# Recognizing a glutaredoxin family protein with a helical minibinder

An arginine lies between two closely spaced cysteines, with a phenylalanine beside it, on the surface of a glutaredoxin family protein from Virgibacillus. This protein was the target for a 90-residue minibinder. Every structure described here, and every gain, loss or tie, was computed rather than measured.

Target sequence: MNYSITICSSDSCRFCIKLKKWLDESGISYINKDVNDKDVLEEFNNYNVNAIPFTIIFDENSRKEEKITGFNPEKIMNILENLI

Starting binder: GEEELYQAALKVFSEYIDKPEIAEMKADNVLFFISKYGPKGVKAMTEKEIQKHLRAVIRDVLEGQDYVLSEKEIRAIAKRVAPLVIEFLN

Co-folded model of the target and the binder:
């Protein structure tokens, strides 16, 4: 696998739940980071972003990140198609 | 509680945003704003500081969803939602 996906989310966030369900149903693996964890929230804040869900797609080859704010499966698929 | 704040914020967002999913995402992120800074942190803010944070939340979700509101609309929403946050914390 030449990429990794991280979702910064909260269990009380409706669209976070919806995004993770969509990823599961699509067979797309991801790492969930719960923003209620203080260390996770600190890491999230370093991205200078104010909204969840927040998706980070890390390209293992280039070592570059693509970032998506909010629920946007179409954009996720577009990015992944360009990496695969 | 949080459901009451969510519904009140959603009502405000829905007056300006005709796509329900986008309005719902913004209402979700009002709750996240409070979680991010904690109730004590938000209580320490002035209403104008709360409005500033709410505007940042609104802009980030709009950009991620390719949806446009004017700056005048963003300021109007933040002015109307900030008192709801304050009332919730009292």

In the starting model, the binder's second helix ran past target R14 and F15 and across a largely nonpolar patch formed by V35, F44, A51 and I52. Its fourth helix met the target loops bearing N50 and F71. Each round applied one or more swaps to the best binder so far, called the template.

## Round 1: E21->A + N29->K + F32->L

The variant's predicted affinity was far lower than the template's, and no reliable complex emerged. Binder E21 had packed against target F15 and formed a salt bridge with K18, N29 had hydrogen-bonded to the target's I52 backbone, and F32 had covered the nonpolar patch. Their shares in the loss could not be separated.

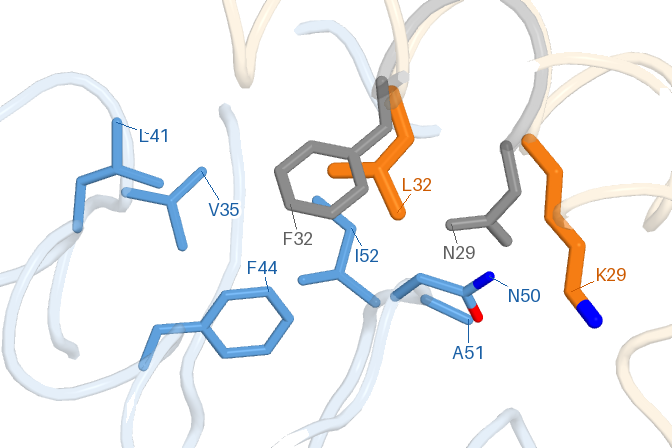
F32->L and N29->K near target V35, F44, A51 and I52, with old side chains gray, new ones orange and target residues blue. These views use one predicted model apiece and draw its polar contacts as dashes; the text follows the consensus of the predictions, so the two can differ.

## Round 2: D28->N + K36->N + A56->G

This variant was predicted to associate much less readily, and its placement was uncertain. The swaps removed the charge that binder D28 offered target R14, shortened the side chain that had reached target L41 and N45, and took away a methyl group resting on target N50.

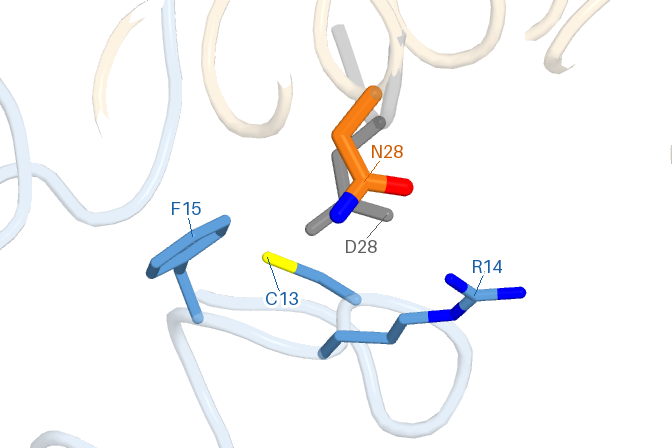
D28->N beside target C13, R14 and F15.

## Round 3: D28->S

Modelled affinity fell. Binder D28 had paired with target R14 and accepted hydrogen bonds from the R14 and F15 backbone. Serine, shorter and neutral, kept no lasting contact, and new packing of binder D60 on target N50 did not compensate. Exposed backbone NH groups at the start of a helix often welcome a carboxylate, which probably applied here.

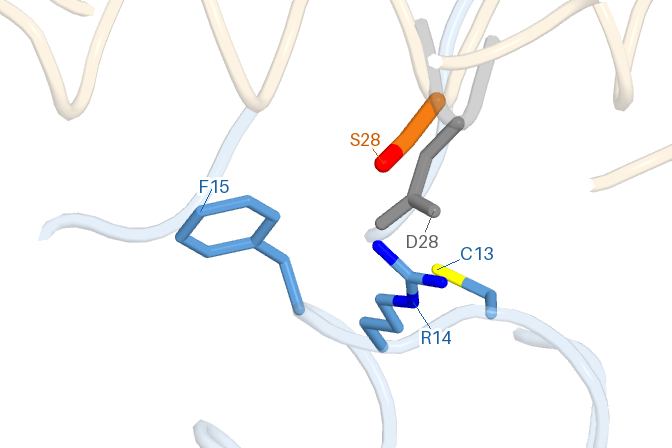
D28->S near target C13, R14 and F15.

## Round 4: Y6->Q + K36->M

Computed affinity was lower than the template's, with no dependable binding geometry. Binder Y6 had lain against target R14, while K36 had hydrogen-bonded to target N45, a bond methionine cannot donate. Either swap could have been responsible.

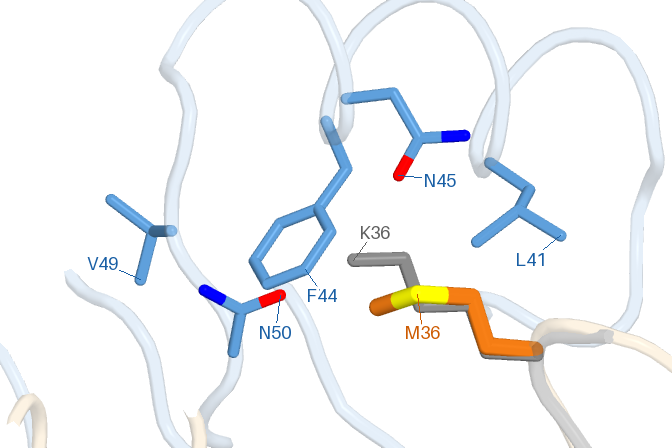
K36->M facing target L41, F44 and N45.

## Round 5: E3->A + M25->Y + N29->Q

The variant was expected to associate less readily, and the model could not place it with confidence. Binder E3 had formed a salt bridge with target R14, M25 had nestled among F15, G70 and F71, and N29 had touched A51 and bonded to I52. Larger side chains at 25 and 29 may have crowded the interface, though neither was tried alone.

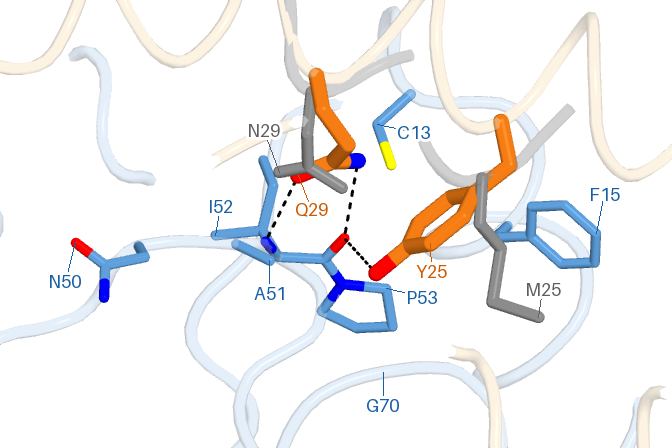
M25->Y and N29->Q near target F15, A51, I52 and G70.

## Round 6: K36->R

Predicted affinity rose, and the variant became the template. Lysine had touched target L41 and hydrogen-bonded to N45. Arginine kept the N45 bond, packed against F44 instead, and added bonds to N50 and the V49 backbone. Its broad guanidinium group apparently suited this cluster of acceptors. Binder D60 also gained packing on target N50.

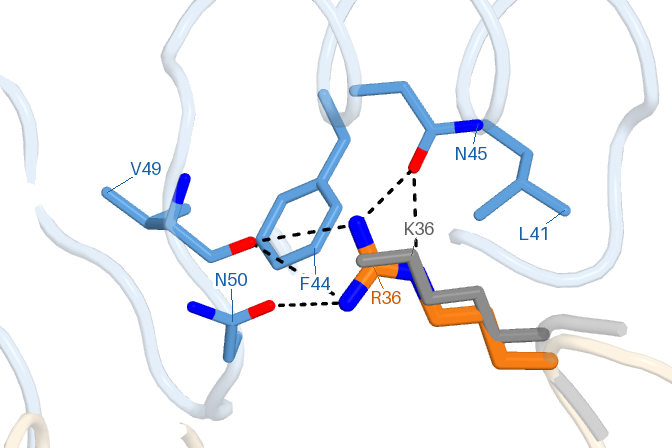
K36->R among target F44, N45, V49 and N50.

## Round 7: D28->S + L31->I

The modelled affinity was below the new template's. Binder S28 only grazed target C13 and R14, and I31 lost leucine's faint touch on R14. Binder E21 released target F15 and K18, and A56 left N50, while F32 gained packing on target N50 and E63 on N72. The result agreed with round 3, leaving the effect of isoleucine unresolved.

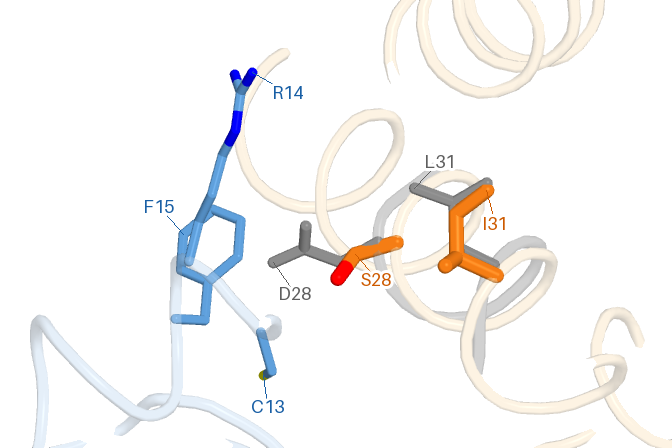
D28->S and L31->I beside target C13, R14 and F15.

## Round 8: F32->N

This variant was predicted to associate far less readily. The binder's phenyl ring had spanned target V35, F44, A51 and I52, whereas asparagine reached only C13 and I52. Binder D28 lost its salt bridge, and R36 gave up its bonds to target V49 and N50 while gaining contact with L41. The ring probably both buried the patch and positioned the surrounding polar contacts.

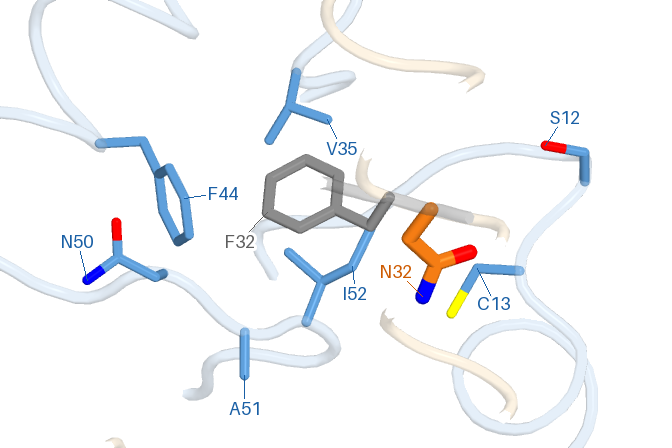
F32->N amid target C13, V35, F44, A51 and I52.

## Round 9: A56->G

Computed affinity stayed about level, and the template was retained. Binder A56 had packed on target N50, which glycine scarcely brushed. The methyl group seemed dispensable, suggesting that the other swaps mattered more in round 2.

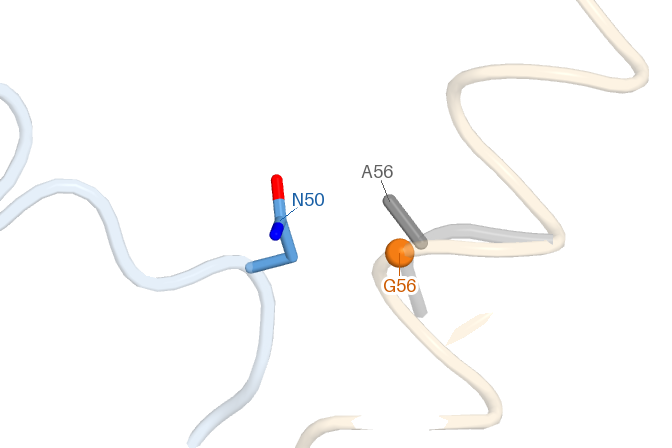
A56->G next to target N50.

## Round 10: Q65->S

Predicted affinity was lower. Binder Q65 had hydrogen-bonded to the backbone of target F71, and serine, presumably too short, made no stable contact. The salt bridge from binder E21 to target K18 also disappeared.

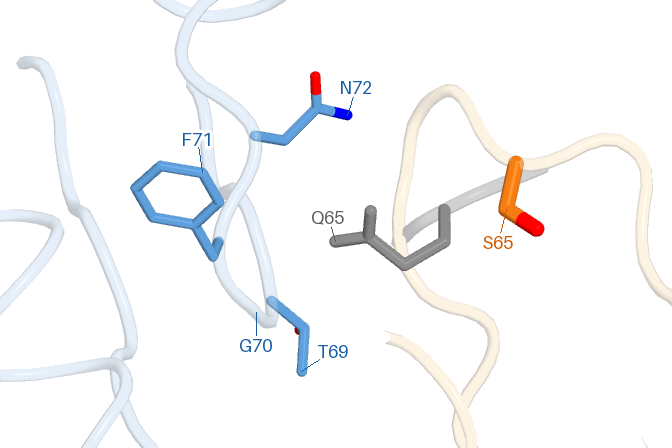
Q65->S near target T69, G70, F71 and N72.

## Round 11: D28->E + E63->K

The variant was expected to associate more readily, and it became the template. Binder E28 kept the bonds to the target's R14 and F15 backbone and packed on C13 as well as R14, though the salt bridge was gone. Binder E63 had made no lasting contact, and K63 just grazed target K75, but nearby binder D66 gained a salt bridge with K75. Binder D60 lost its packing on target N50. Neither swap could be credited alone.

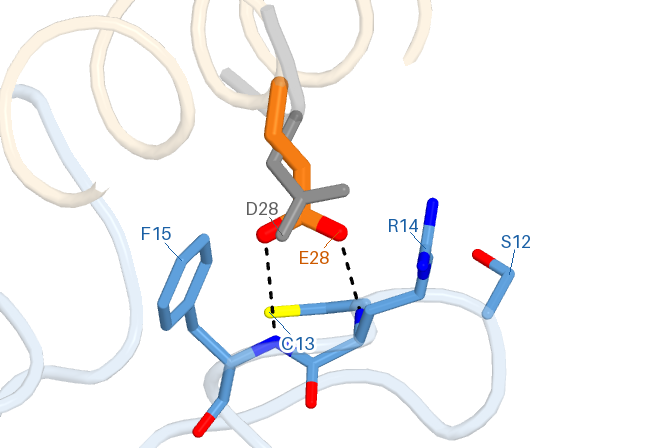
D28->E beside target S12, C13, R14 and F15.

## Round 12: A56->G

On the updated template, modelled affinity again held roughly steady, and alanine stayed. Packing on target N50 dwindled to a faint touch, and binder R36 lost its bond to N50, evidently at little cost.

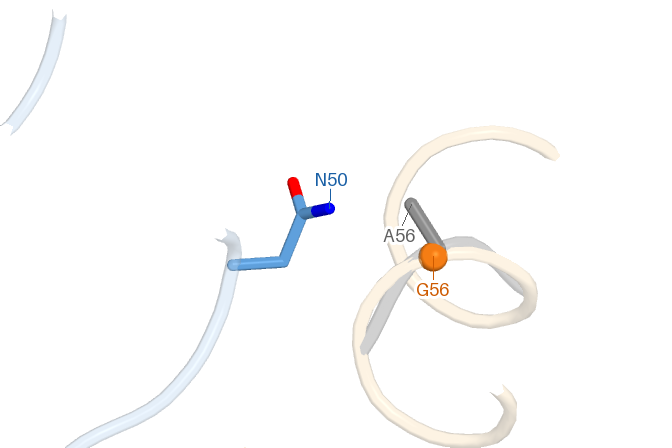
A56->G alongside target N50.

## Round 13: E21->Q + D60->L

Predicted affinity was far lower, and no trustworthy arrangement was found. Glutamine removed the charge that binder E21 had paired with target K18. Leucine could not reproduce the hydrogen bonds from binder D60 to the side chain and backbone of target N50. Either loss, or both, could have mattered.

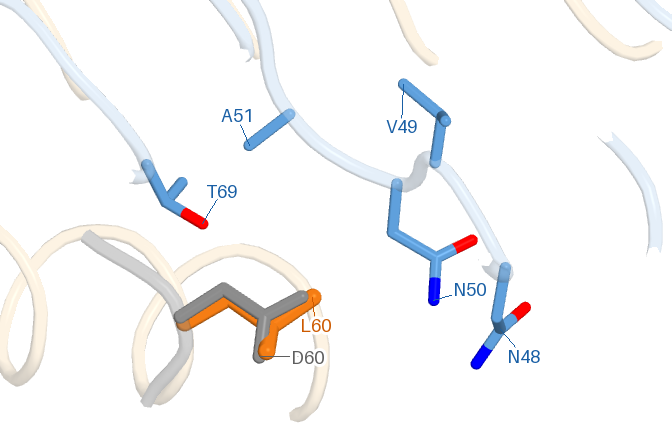
D60->L near target V49, N50, A51 and T69.

## Round 14: A76->E

The variant was predicted to associate about as readily as the template and was not adopted. Position 76, on the binder's fifth helix, held no contact with the target as either alanine or glutamate.

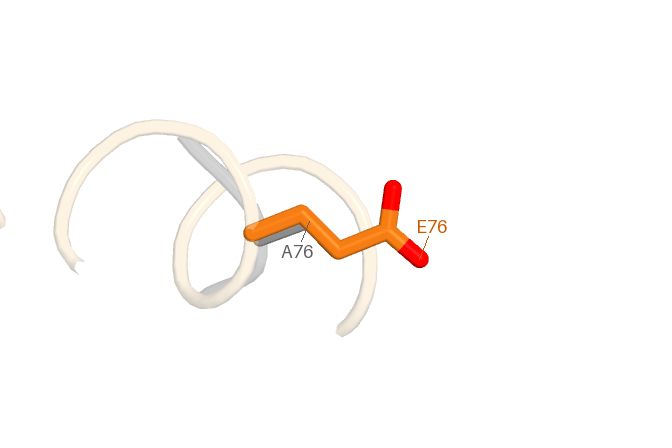
A76->E, with no target residue close enough to draw.

## Round 15: R36->K

Computed affinity fell. The binder's lysine returned to target L41 and N45, giving up arginine's contacts with F44, V49 and N50. This reversal supported the reading of round 6, that the guanidinium group offered more than a positive charge.

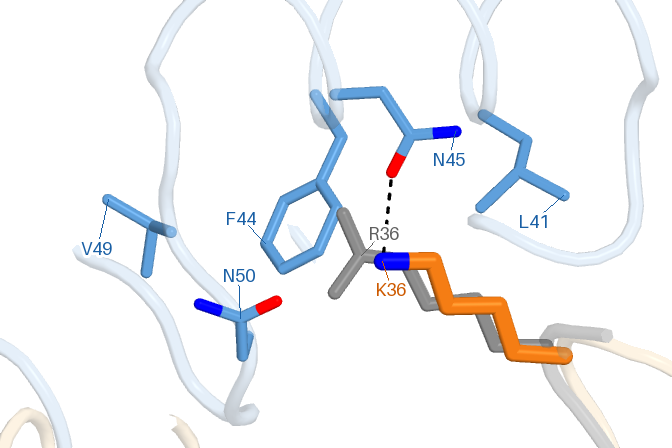
R36->K among target L41, F44, N45, V49 and N50.

## Round 16: K26->L + E71->K + A76->E

Predicted affinity was higher, and the variant became the template. None of these binder positions, on the second and fifth helices, steadily touched the target before or after. The backbone of binder K63 gained a hydrogen bond to target K75, but the contacts did not reveal how the swaps helped. Since A76->E alone had been neutral, the gain probably involved at least one of the others.

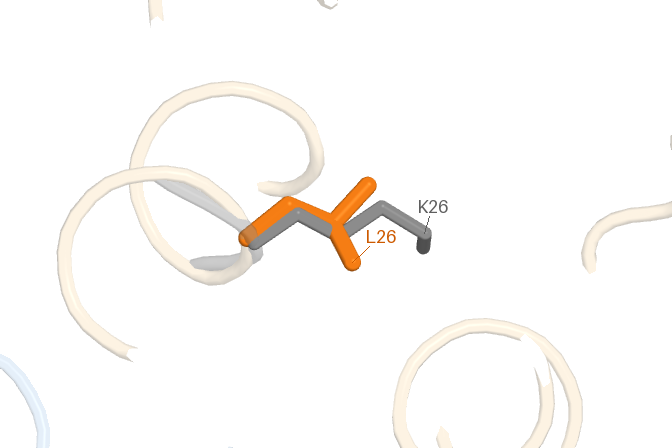
K26->L, with no target residue near enough to show.

## Round 17: E24->R

This variant was expected to associate about as readily as the template, which remained unchanged. Both binder side chains packed against target F15. Their methylene groups probably supplied the contact, making the terminal charge unimportant.

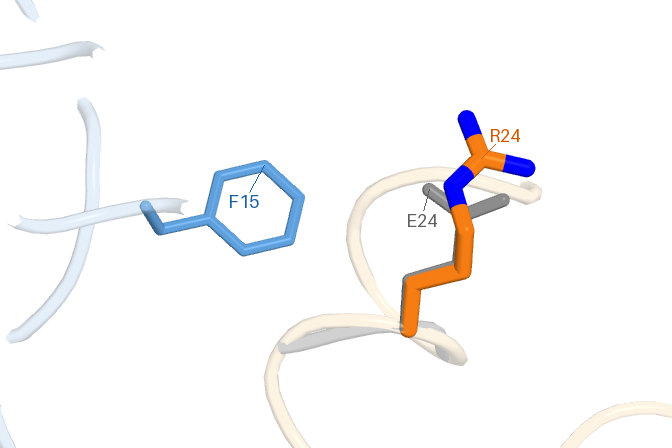
E24->R against target F15.

## The resulting binder

The best design came from round 16 and carried K26->L + D28->E + K36->R + E63->K + E71->K + A76->E. Its interface was modelled with confidence, and its predicted affinity far exceeded that of the starting binder.

Final binder: GEEELYQAALKVFSEYIDKPEIAEMLAENVLFFISRYGPKGVKAMTEKEIQKHLRAVIRDVLKGQDYVLSKKEIREIAKRVAPLVIEFLN

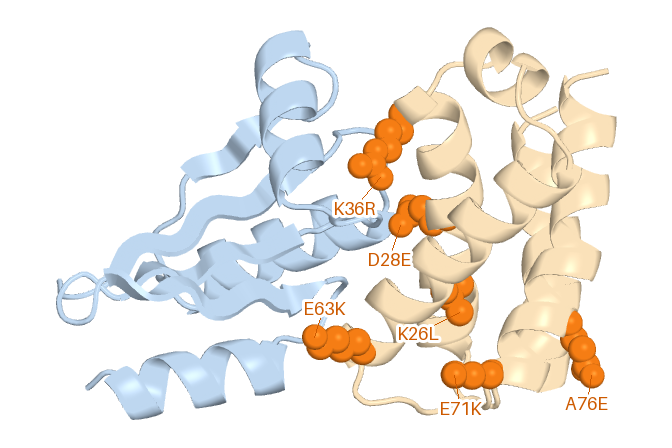
The whole final complex, with the target pale blue, the binder pale orange and side chains that differ from the start as orange spheres.

## What the target asks of a binder

The predictions favored an interface centered on the binder's second helix: phenylalanine at 32 over the target's nonpolar patch, a carboxylate at 28 facing the R14 and F15 backbone, and arginine at 36 reaching F44, N45, V49 and N50. On the fourth helix, they favored glutamine at 65, long enough to bond to the target's F71 backbone.

Binder E3, Y6, E21, M25, N29 and D60 were changed only in combinations that lost predicted affinity, so keeping them was prudent, though their individual worth was unresolved. Position 56 tolerated glycine, and position 24 a reversal of charge. The predictions argued against asparagine at 32, serine at 28 or 65, and lysine at 36, each of which reached less of the target than the side chain favored there.